Biochemist: The chemical problem here is a helical surface where greasy leucines lie among charged and amide side chains, so a binder has to cover the former without stranding the latter away from water. The target is a four helix bundle protein from a Saprospiraceae bacterium, and the starting design is an 88-residue minibinder.

Target: MFDFEKLELYQLIKISNNKVLKYILTNSIPDKHLSNELRNSTLSIQLNLAEGTGRFLASEKKHFFTTARSSVFACVAILDILRGQDFIDSNTYSEFYNSYEQISKMLLGMYRNIKEE

Starting binder: NNNGSQKAKEEFADRYIDVLNLIALFALRAKSADSVLSESRALVAKMTDHEREVLRDFIANFAKGVKVPRLKSLYSQVVRVIEAALGQ

The predicted pose of the binder on its target:
């Protein structure tokens, strides 16, 4: 029943990730390890959502959506560290935070709506 | 021209992001492996060797943690597409 290209959540993840990735690829981030971990966490959100939607078993869907949501937390934690280092100003951080907070809430909603078959 | 032009950095970022989104479409089963590889080849062809190495290193490292076999296999193939472009 899932038209993934029209799914509001997937599009929000894609748009939010694209903005973060474009920011870090076009600006210098002093800590190369934090930059790499940020890229890992953004990609993990997108791929785990995509995999979860393609699974039949509720237990597998729950695993992938849970992993996607924990990747959102990792992403925000790294963005907060970069804000603390003055690499990201407070307004830029708040924009990213608000998007990922919404994504986290929507992932929880998808988790809660998984039908047991 | 990759020596600090803001436009060049933005064009690389866009191509980098496009390759990653192609892989996401494959994960969704919205795009075939052959189509991802063909389109990745076209995007990578427009990159410098330094840009190719940056993307290749990220994808190869990310792939180490990927547990889904069909996705891990695609990542390996994308890495090979990038490696084949080096020096071109």
């Amino acid at each position: 029943m899932f038209d993934f290209e029209k799914l509001e959540l997937y599009q929000l993840i894609k748009i939010s990730n694209n903005k973060v990735l474009k920011y870090i690829l076009t600006n210098s981030i002093p800590d190369k390890h934090l930059s790499n971990e940020l890229r890992n966490s953004t990609l993990s959100i997108q791929l785990n959502l995509a995999e979860g939607t393609g699974r039949f078993l509720a237990s597998e869907k729950k695993h992938f959506f849970t992993t996607a949501r924990s990747s959102v937390f990792a992403c925000v934690a790294i963005l907060d560290i970069l804000r603390g280092q003055d690499f990201i100003d407070s307004n830029t951080y708040s924009e990213f935070y608000n998007s990922y907070e919404q994504i986290s809430k929507m992932l929880l909603g998808m988790y809660r709506n998984i039908k047991e078959e | 021209n990759n020596n600090g032009s803001q436009k060049a950095k933005e064009e690389f970022a866009d191509r980098y992001i496009d390759v990653l989104n192609l892989i996401a479409l494959f994960a969704l089963r919205a795009k075939s492996a052959d189509s991802v590889l063909s389109e990745s080849r076209a995007l990578v062809a427009k990159m410098t060797d330094h840009e190719r190495e940056v993307l290749r290193d990220f994808i190869a490292n990310f792939a180490k943690g990927v547990k889904v076999p069909r996705l891990k296999s695609l990542y390996s193939q994308v890495v090979r597409v990038i490696e084949a472009a080096l020096g071109q």

Structural biologist: Every structure and outcome we discuss is computed, not measured. Each variant is built on and compared with the template, the best design so far.

Biochemist: Is A8F likely to make the binder stickier toward the target?

Structural biologist: No, likely far less sticky. Binder position 8, in helix 1, has no lasting contact with the target as either alanine or phenylalanine, so the contacts don't explain the loss. The bulky ring may disturb the binder's own structure.

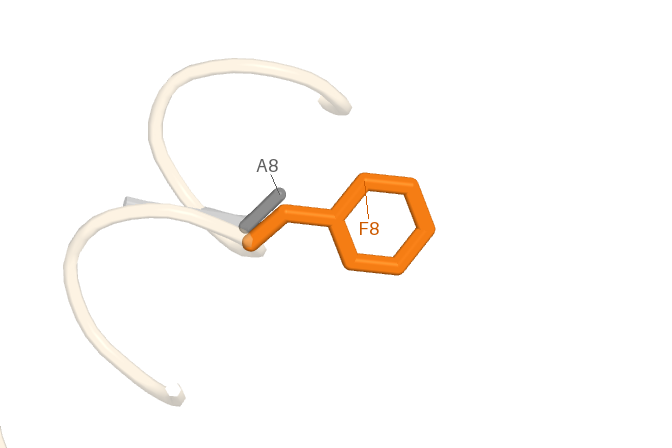
A8F, with no target residue near enough to draw; close-ups show old side chains in gray, new ones in orange and target residues in blue. The close-ups each come from a single predicted structure, whose polar contacts are dashed; the description keeps to bonds found in a majority of the models.

Biochemist: If the A24E variant were made, would it be expected to lose grip?

Structural biologist: Yes, its predicted grip would loosen greatly. The binder's Ala24, in helix 1, rests against target Gln46, and with glutamate there the model cannot place the binder reliably. I infer that this spot has little room for a longer, charged side chain.

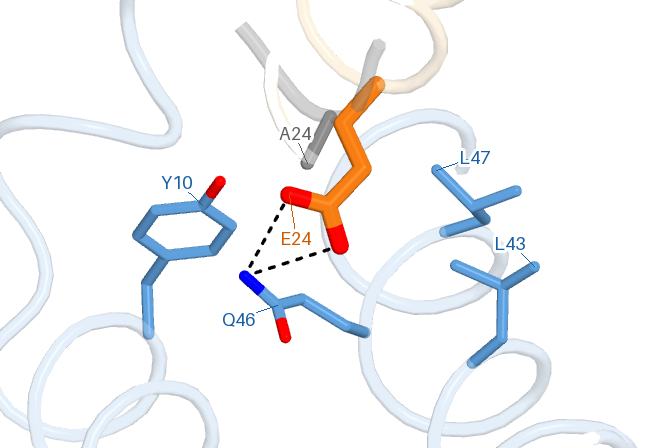
A24E with target Tyr10, Leu43, Gln46 and Leu47.

Biochemist: How does predicted affinity change with L25E?

Structural biologist: It rises, and this variant becomes the template. The binder's Leu25, next along helix 1, has no stable partner on the target, whereas Glu25 forms a salt bridge with target Lys14. Replacing an idle greasy group with a complementary charge plausibly helps.

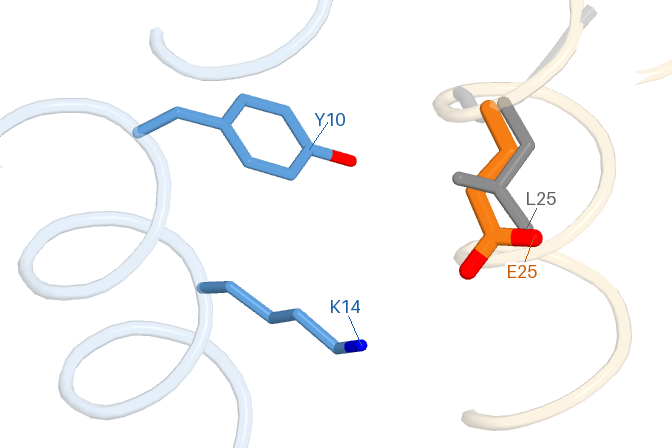
L25E with target Tyr10 and Lys14.

Biochemist: Do R29T and L71Y together bring about stronger predicted binding than the template's?

Structural biologist: No, predicted binding weakens sharply. In a binder loop, Arg29 grazes target Gly54, and Thr29 grazes target Phe2 instead. In helix 4, Tyr71 keeps the leucine's contact with target Glu51 and adds a hydrogen bond to it. But binder Val68 leaves target Glu51 and Phe64, and binder Tyr75 leaves target Leu47. The new bond may come at the cost of the surrounding fit, though either substitution could be responsible.

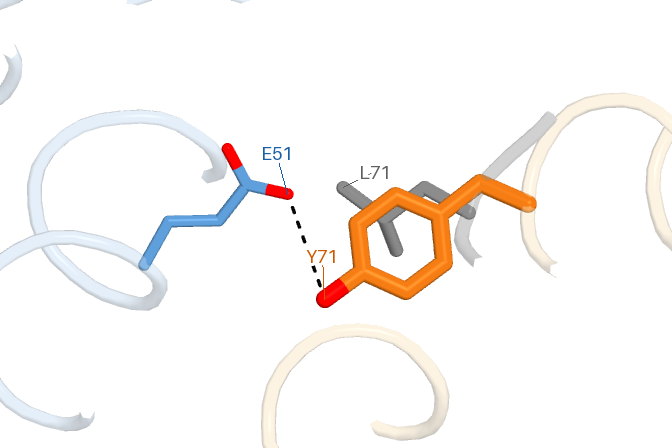
L71Y with target Glu51.

Biochemist: Are I23M and Y75M likely to make the binder stickier?

Structural biologist: Yes, likely stickier, and both join Glu25 in the template. In helix 1, binder Ile23 only skims target Leu47, while Met23 skims target Leu43 as well. In helix 4, Met75 touches that same Leu47 more lightly than the tyrosine does. Meanwhile binder Leu71 shifts from target Glu51 to Leu47, Phe62 gains target Ser44, and Tyr16 leans on target Arg39. Flexible methionines may let their neighbors settle around the leucines, but I can't divide the credit.

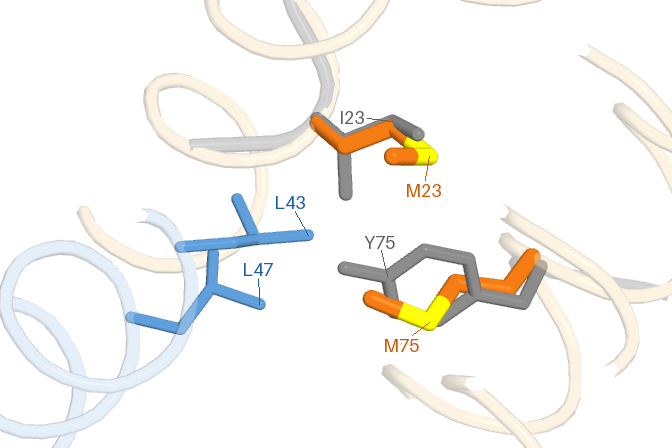
Y75M and I23M with target Leu43 and Leu47.

Biochemist: Would a variant with L20M and E25Q be expected to lose grip?

Structural biologist: No, its predicted grip stays about the same, so the template stands. In helix 1, Met20 covers target Leu43 as the leucine does, and binder Tyr16 picks up target Leu21. In the current template, binder Glu25 only brushes target Tyr10 and Lys14, and Gln25 brushes just Tyr10. The earlier salt bridge therefore doesn't look like a fixed feature.

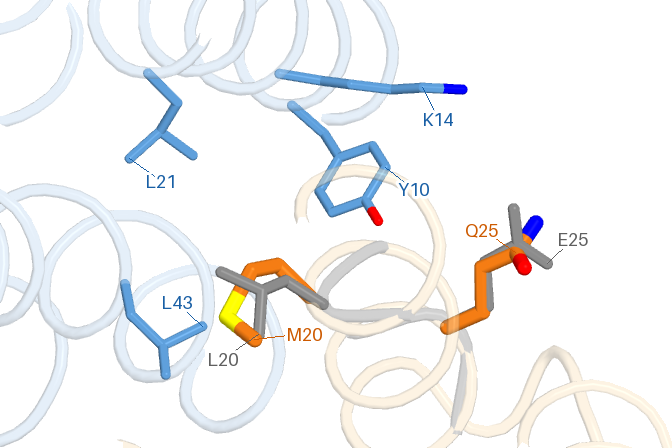
L20M and E25Q with target Tyr10, Lys14, Leu21 and Leu43.

Biochemist: Describe the change in predicted affinity from Q6E.

Structural biologist: It holds steady. Binder Gln6, early in helix 1, has a glancing contact with target Thr26. Glu6 has none that lasts, and binder Glu10 slips off that threonine too. These contacts at the rim seem to contribute little.

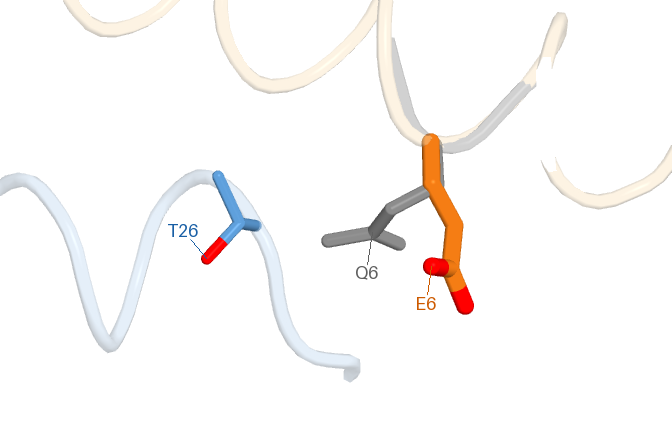
Q6E with target Thr26.

Biochemist: Does combining N61S with F62Y strengthen predicted binding?

Structural biologist: No, it roughly matches the template's. Both sit in binder helix 3, where neither Asn61 nor Ser61 holds the target. Phe62 lies across target Asn40, Leu43, Ser44 and Leu47, and Tyr62 keeps much the same footprint while hydrogen bonding to Ser44. That bond may only repay the cost of taking a hydroxyl out of water.

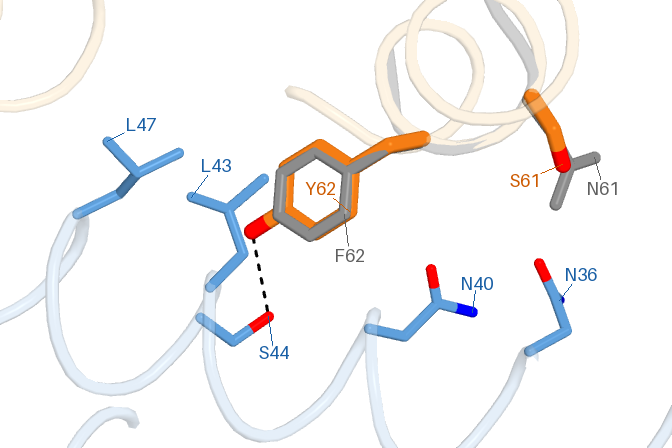
F62Y and N61S with target Asn36, Asn40, Leu43, Ser44 and Leu47.

Biochemist: Are Q6N and N61Q likely to add stickiness?

Structural biologist: No, it is likely unchanged. Binder Asn6 gives up the faint touch on target Thr26, and position 61 stays unengaged with either amide. Changing the length of these peripheral side chains appears to matter little.

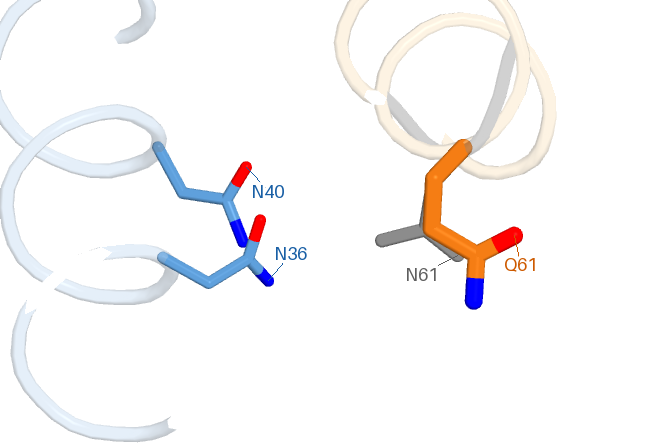
N61Q with target Asn36 and Asn40.

Biochemist: If D14V and F62L were made together, would the modelled grip slip?

Structural biologist: Yes, it would loosen in the model. In helix 1, binder Asp14 has a salt bridge with target Lys22, which valine cannot make. Leu62 keeps only target Leu43 from the ring's broad footprint. Binder Glu10 also loses target Lys22, and Tyr16 no longer leans on target Arg39. Both the lost charge pair and the reduced cover are plausible causes.

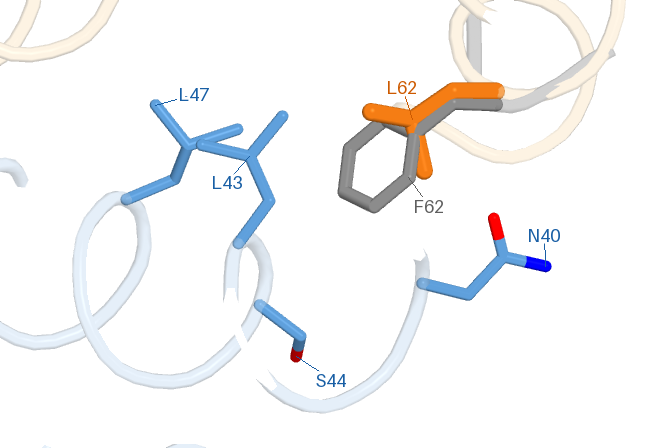
F62L with target Asn40, Leu43, Ser44 and Leu47.

Biochemist: What happens to predicted affinity with Y16F?

Structural biologist: It holds about level. Binder Tyr16, in helix 1, lies against target Leu25 and Arg39 and hydrogen bonds to the arginine. Phenylalanine keeps the packing without the bond, so the hydroxyl appears dispensable.

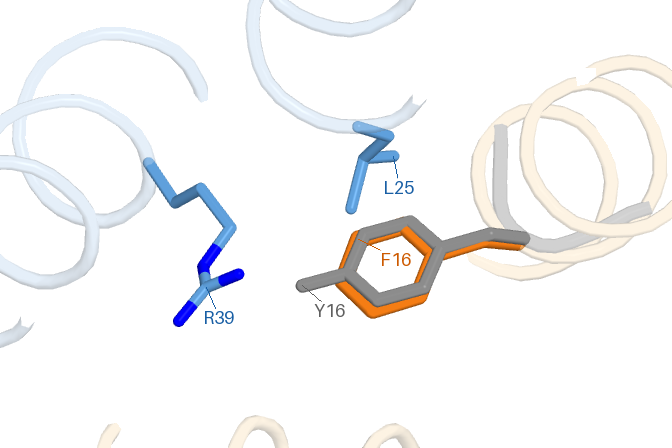
Y16F with target Leu25 and Arg39.

Biochemist: Do D14N and N21H give stronger computed binding?

Structural biologist: No, it comes out close to the template's. Binder Asn14 reduces the salt bridge with target Lys22 to a light touch. In mid helix 1, His21 reproduces the asparagine's contact with target Lys14 and its hydrogen bonds to target Asn18 and Gln46. Binder Glu10 loses target Thr26, and Tyr16 eases off target Arg39. Since the bridge can go here without penalty, I suspect F62L in the earlier loss, although valine at 14 could do harm of its own.

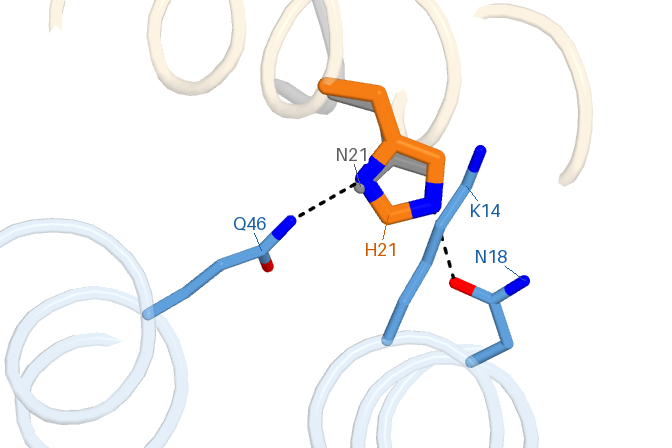
N21H with target Lys14, Asn18 and Gln46.

Biochemist: Is N21S likely to make the binder stickier?

Structural biologist: No, likely much the same. The shorter binder Ser21 only grazes target Tyr10, Lys14 and Asn18, giving up the asparagine's hydrogen bonds, and binder Tyr16 again eases off target Arg39. Those bonds may be worth little more than the ones water supplies.

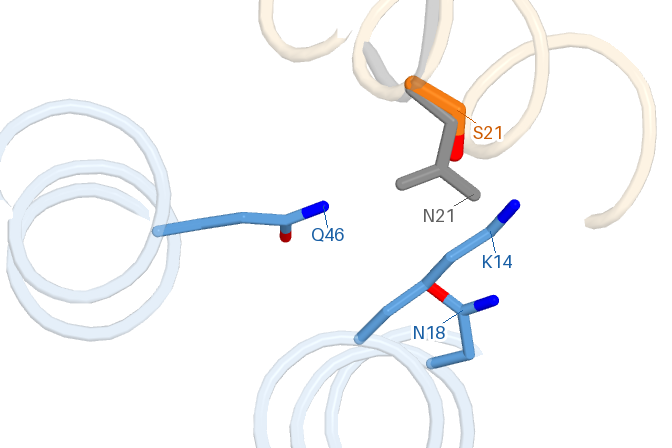
N21S with target Lys14, Asn18 and Gln46.

Biochemist: Would Q6I with E25L be expected to cost the binder grip?

Structural biologist: No, the predicted grip stays about the same. Binder Ile6 loses the slight contact with target Thr26, the restored Leu25 skims target Tyr10 but not Lys14, and Tyr16 eases off target Arg39. This reverses a substitution that helps the starting design. Its benefit may depend on the background, which now includes the methionines, or Ile6 may mask a loss.

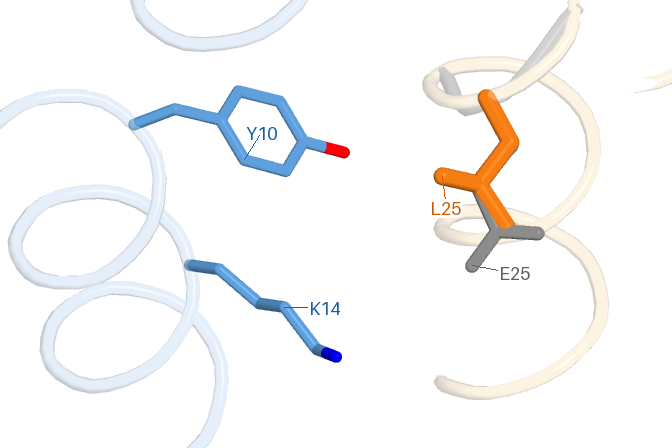
E25L with target Tyr10 and Lys14.

Biochemist: Describe what L28R does to predicted affinity.

Structural biologist: It holds steady. At the end of helix 1, binder Arg28 lies against target Tyr10 and Ala50 just as the leucine does, and binder Glu25 gains a hydrogen bond to that tyrosine. Arginine's hydrocarbon stem can probably stand in for leucine while its charge stays in water.

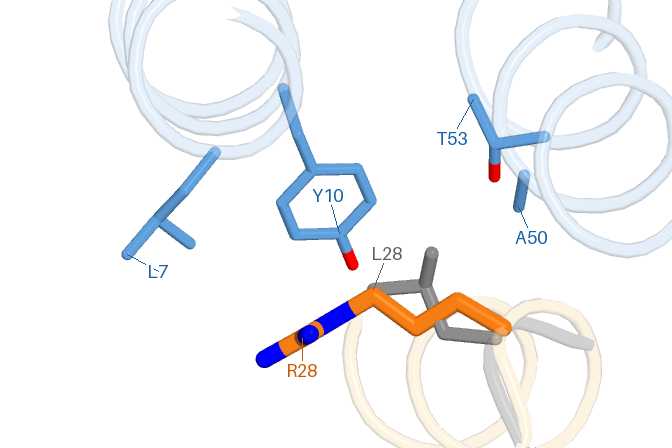
L28R with target Leu7, Tyr10, Ala50 and Thr53.

Biochemist: Do F12M and V54Y bring about stronger predicted binding?

Structural biologist: No, it about equals the template's. In binder helix 1, Met12 touches target Leu25 as faintly as the phenylalanine does. In helix 3, Val54 hardly reaches target Arg39, whereas Tyr54 hydrogen bonds to it and rests against both it and target Leu25. Binder Ile17 reaches that leucine too. The contacts don't explain why the added coverage earns nothing.

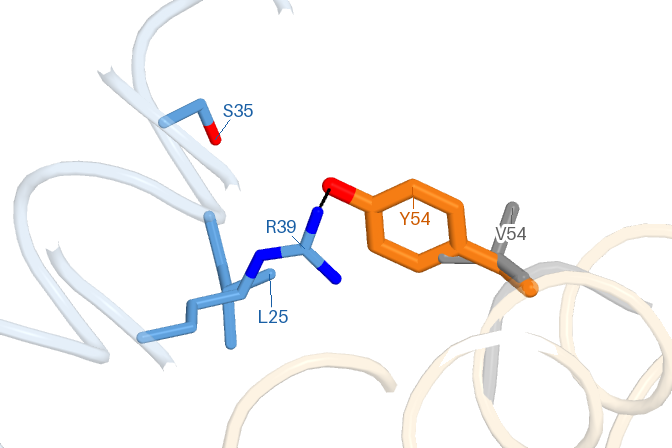
V54Y with target Leu25, Ser35 and Arg39.

Biochemist: Are I17W and A27W likely to make it stickier?

Structural biologist: No, likely much less sticky. Both are in binder helix 1. Ile17 fits against target Asn18, Leu21 and Lys22, while Trp17 trades Lys22 for target Lys14 and Asn17. Ala27 touches target Glu51, and Trp27 adds a hydrogen bond to it and a contact with target Ala50. Elsewhere, binder Arg70 loses its salt bridge to Glu51, Val68 leaves target Phe64, and Asn21 loses its bond to target Asn18. One or both rings probably crowd the interface.

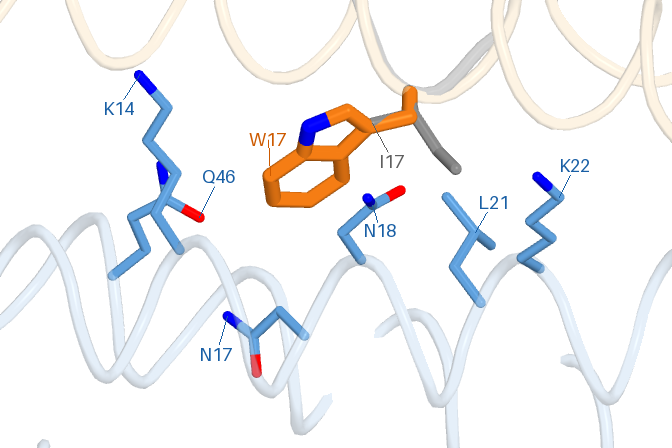
I17W with target Lys14, Asn17, Asn18, Leu21, Lys22 and Gln46.

Biochemist: If K9T were made, would the modelled grip weaken?

Structural biologist: No, it stays essentially the same in the model. Lysine and threonine at this early position in binder helix 1 both rest on target Thr26, so the contact seems to need neither length nor charge.

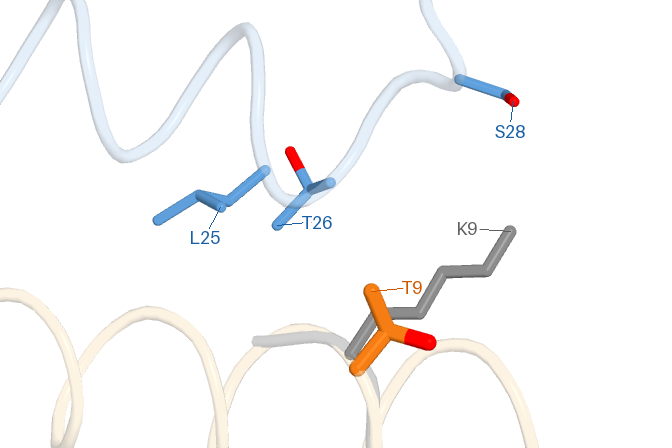
K9T with target Leu25, Thr26 and Ser28.

Biochemist: How does predicted affinity respond to I17L with N61Q?

Structural biologist: It holds steady. Binder Leu17 keeps the isoleucine's contacts with target Asn18, Leu21 and Lys22, as suits a side chain of equal size. Binder Gln61 here hydrogen bonds to target Asn40, and Tyr16 eases off target Arg39. That new bond is absent when N61Q accompanies Q6N, so it is probably marginal.

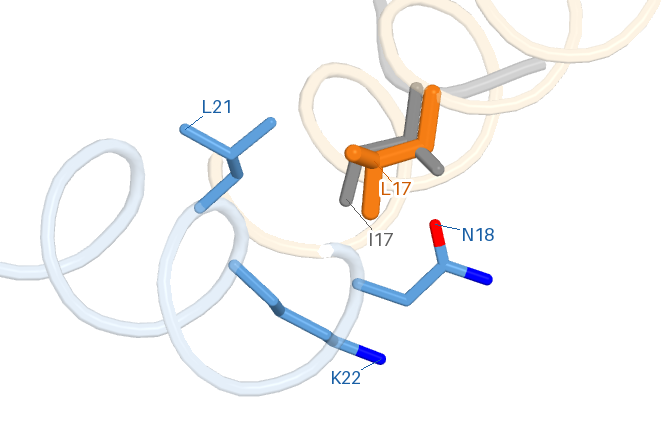
I17L with target Asn18, Leu21 and Lys22.

Biochemist: Which design is best overall?

Structural biologist: The template carrying I23M, L25E and Y75M. It is predicted to bind far better than the start, and its interface is modelled with confidence.

Final binder: NNNGSQKAKEEFADRYIDVLNLMAEFALRAKSADSVLSESRALVAKMTDHEREVLRDFIANFAKGVKVPRLKSLMSQVVRVIEAALGQ

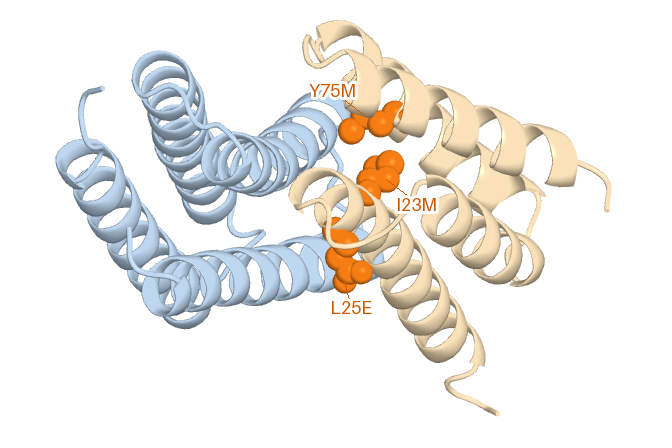
The final complex, with the target pale blue, the binder pale orange and side chains that differ from the start as orange spheres.

Biochemist: So what does this target want from a binder?

Structural biologist: The predictions favor close nonpolar cover of target Leu43 and Leu47, supplied by binder Leu20, Phe58, Phe62 and Leu71, with Met23 and Met75 alongside as a pair. Position 62 appears to want an aromatic ring, either phenylalanine or tyrosine. Along binder helix 1, the predictions favor keeping a ring at 16 against target Leu25 and Arg39, isoleucine or leucine at 17 against target Leu21, and a small alanine at 24 against target Gln46. At the far end, the favored arrangement has binder Val68 on target Phe64 and Arg70 paired with target Glu51, though neither is tested directly.

Glutamate at binder position 25 helps in the starting background but looks replaceable later. Positions 6, 9, 21, 28 and 61 tolerate the changes tried, and extra hydrogen bonds are no guarantee of a gain. The predictions argue against phenylalanine at 8, glutamate at 24, and the pairs R29T with L71Y, D14V with F62L, and I17W with A27W. Every large predicted loss involves a bigger side chain, so added bulk calls for caution, even where it offers a new bond.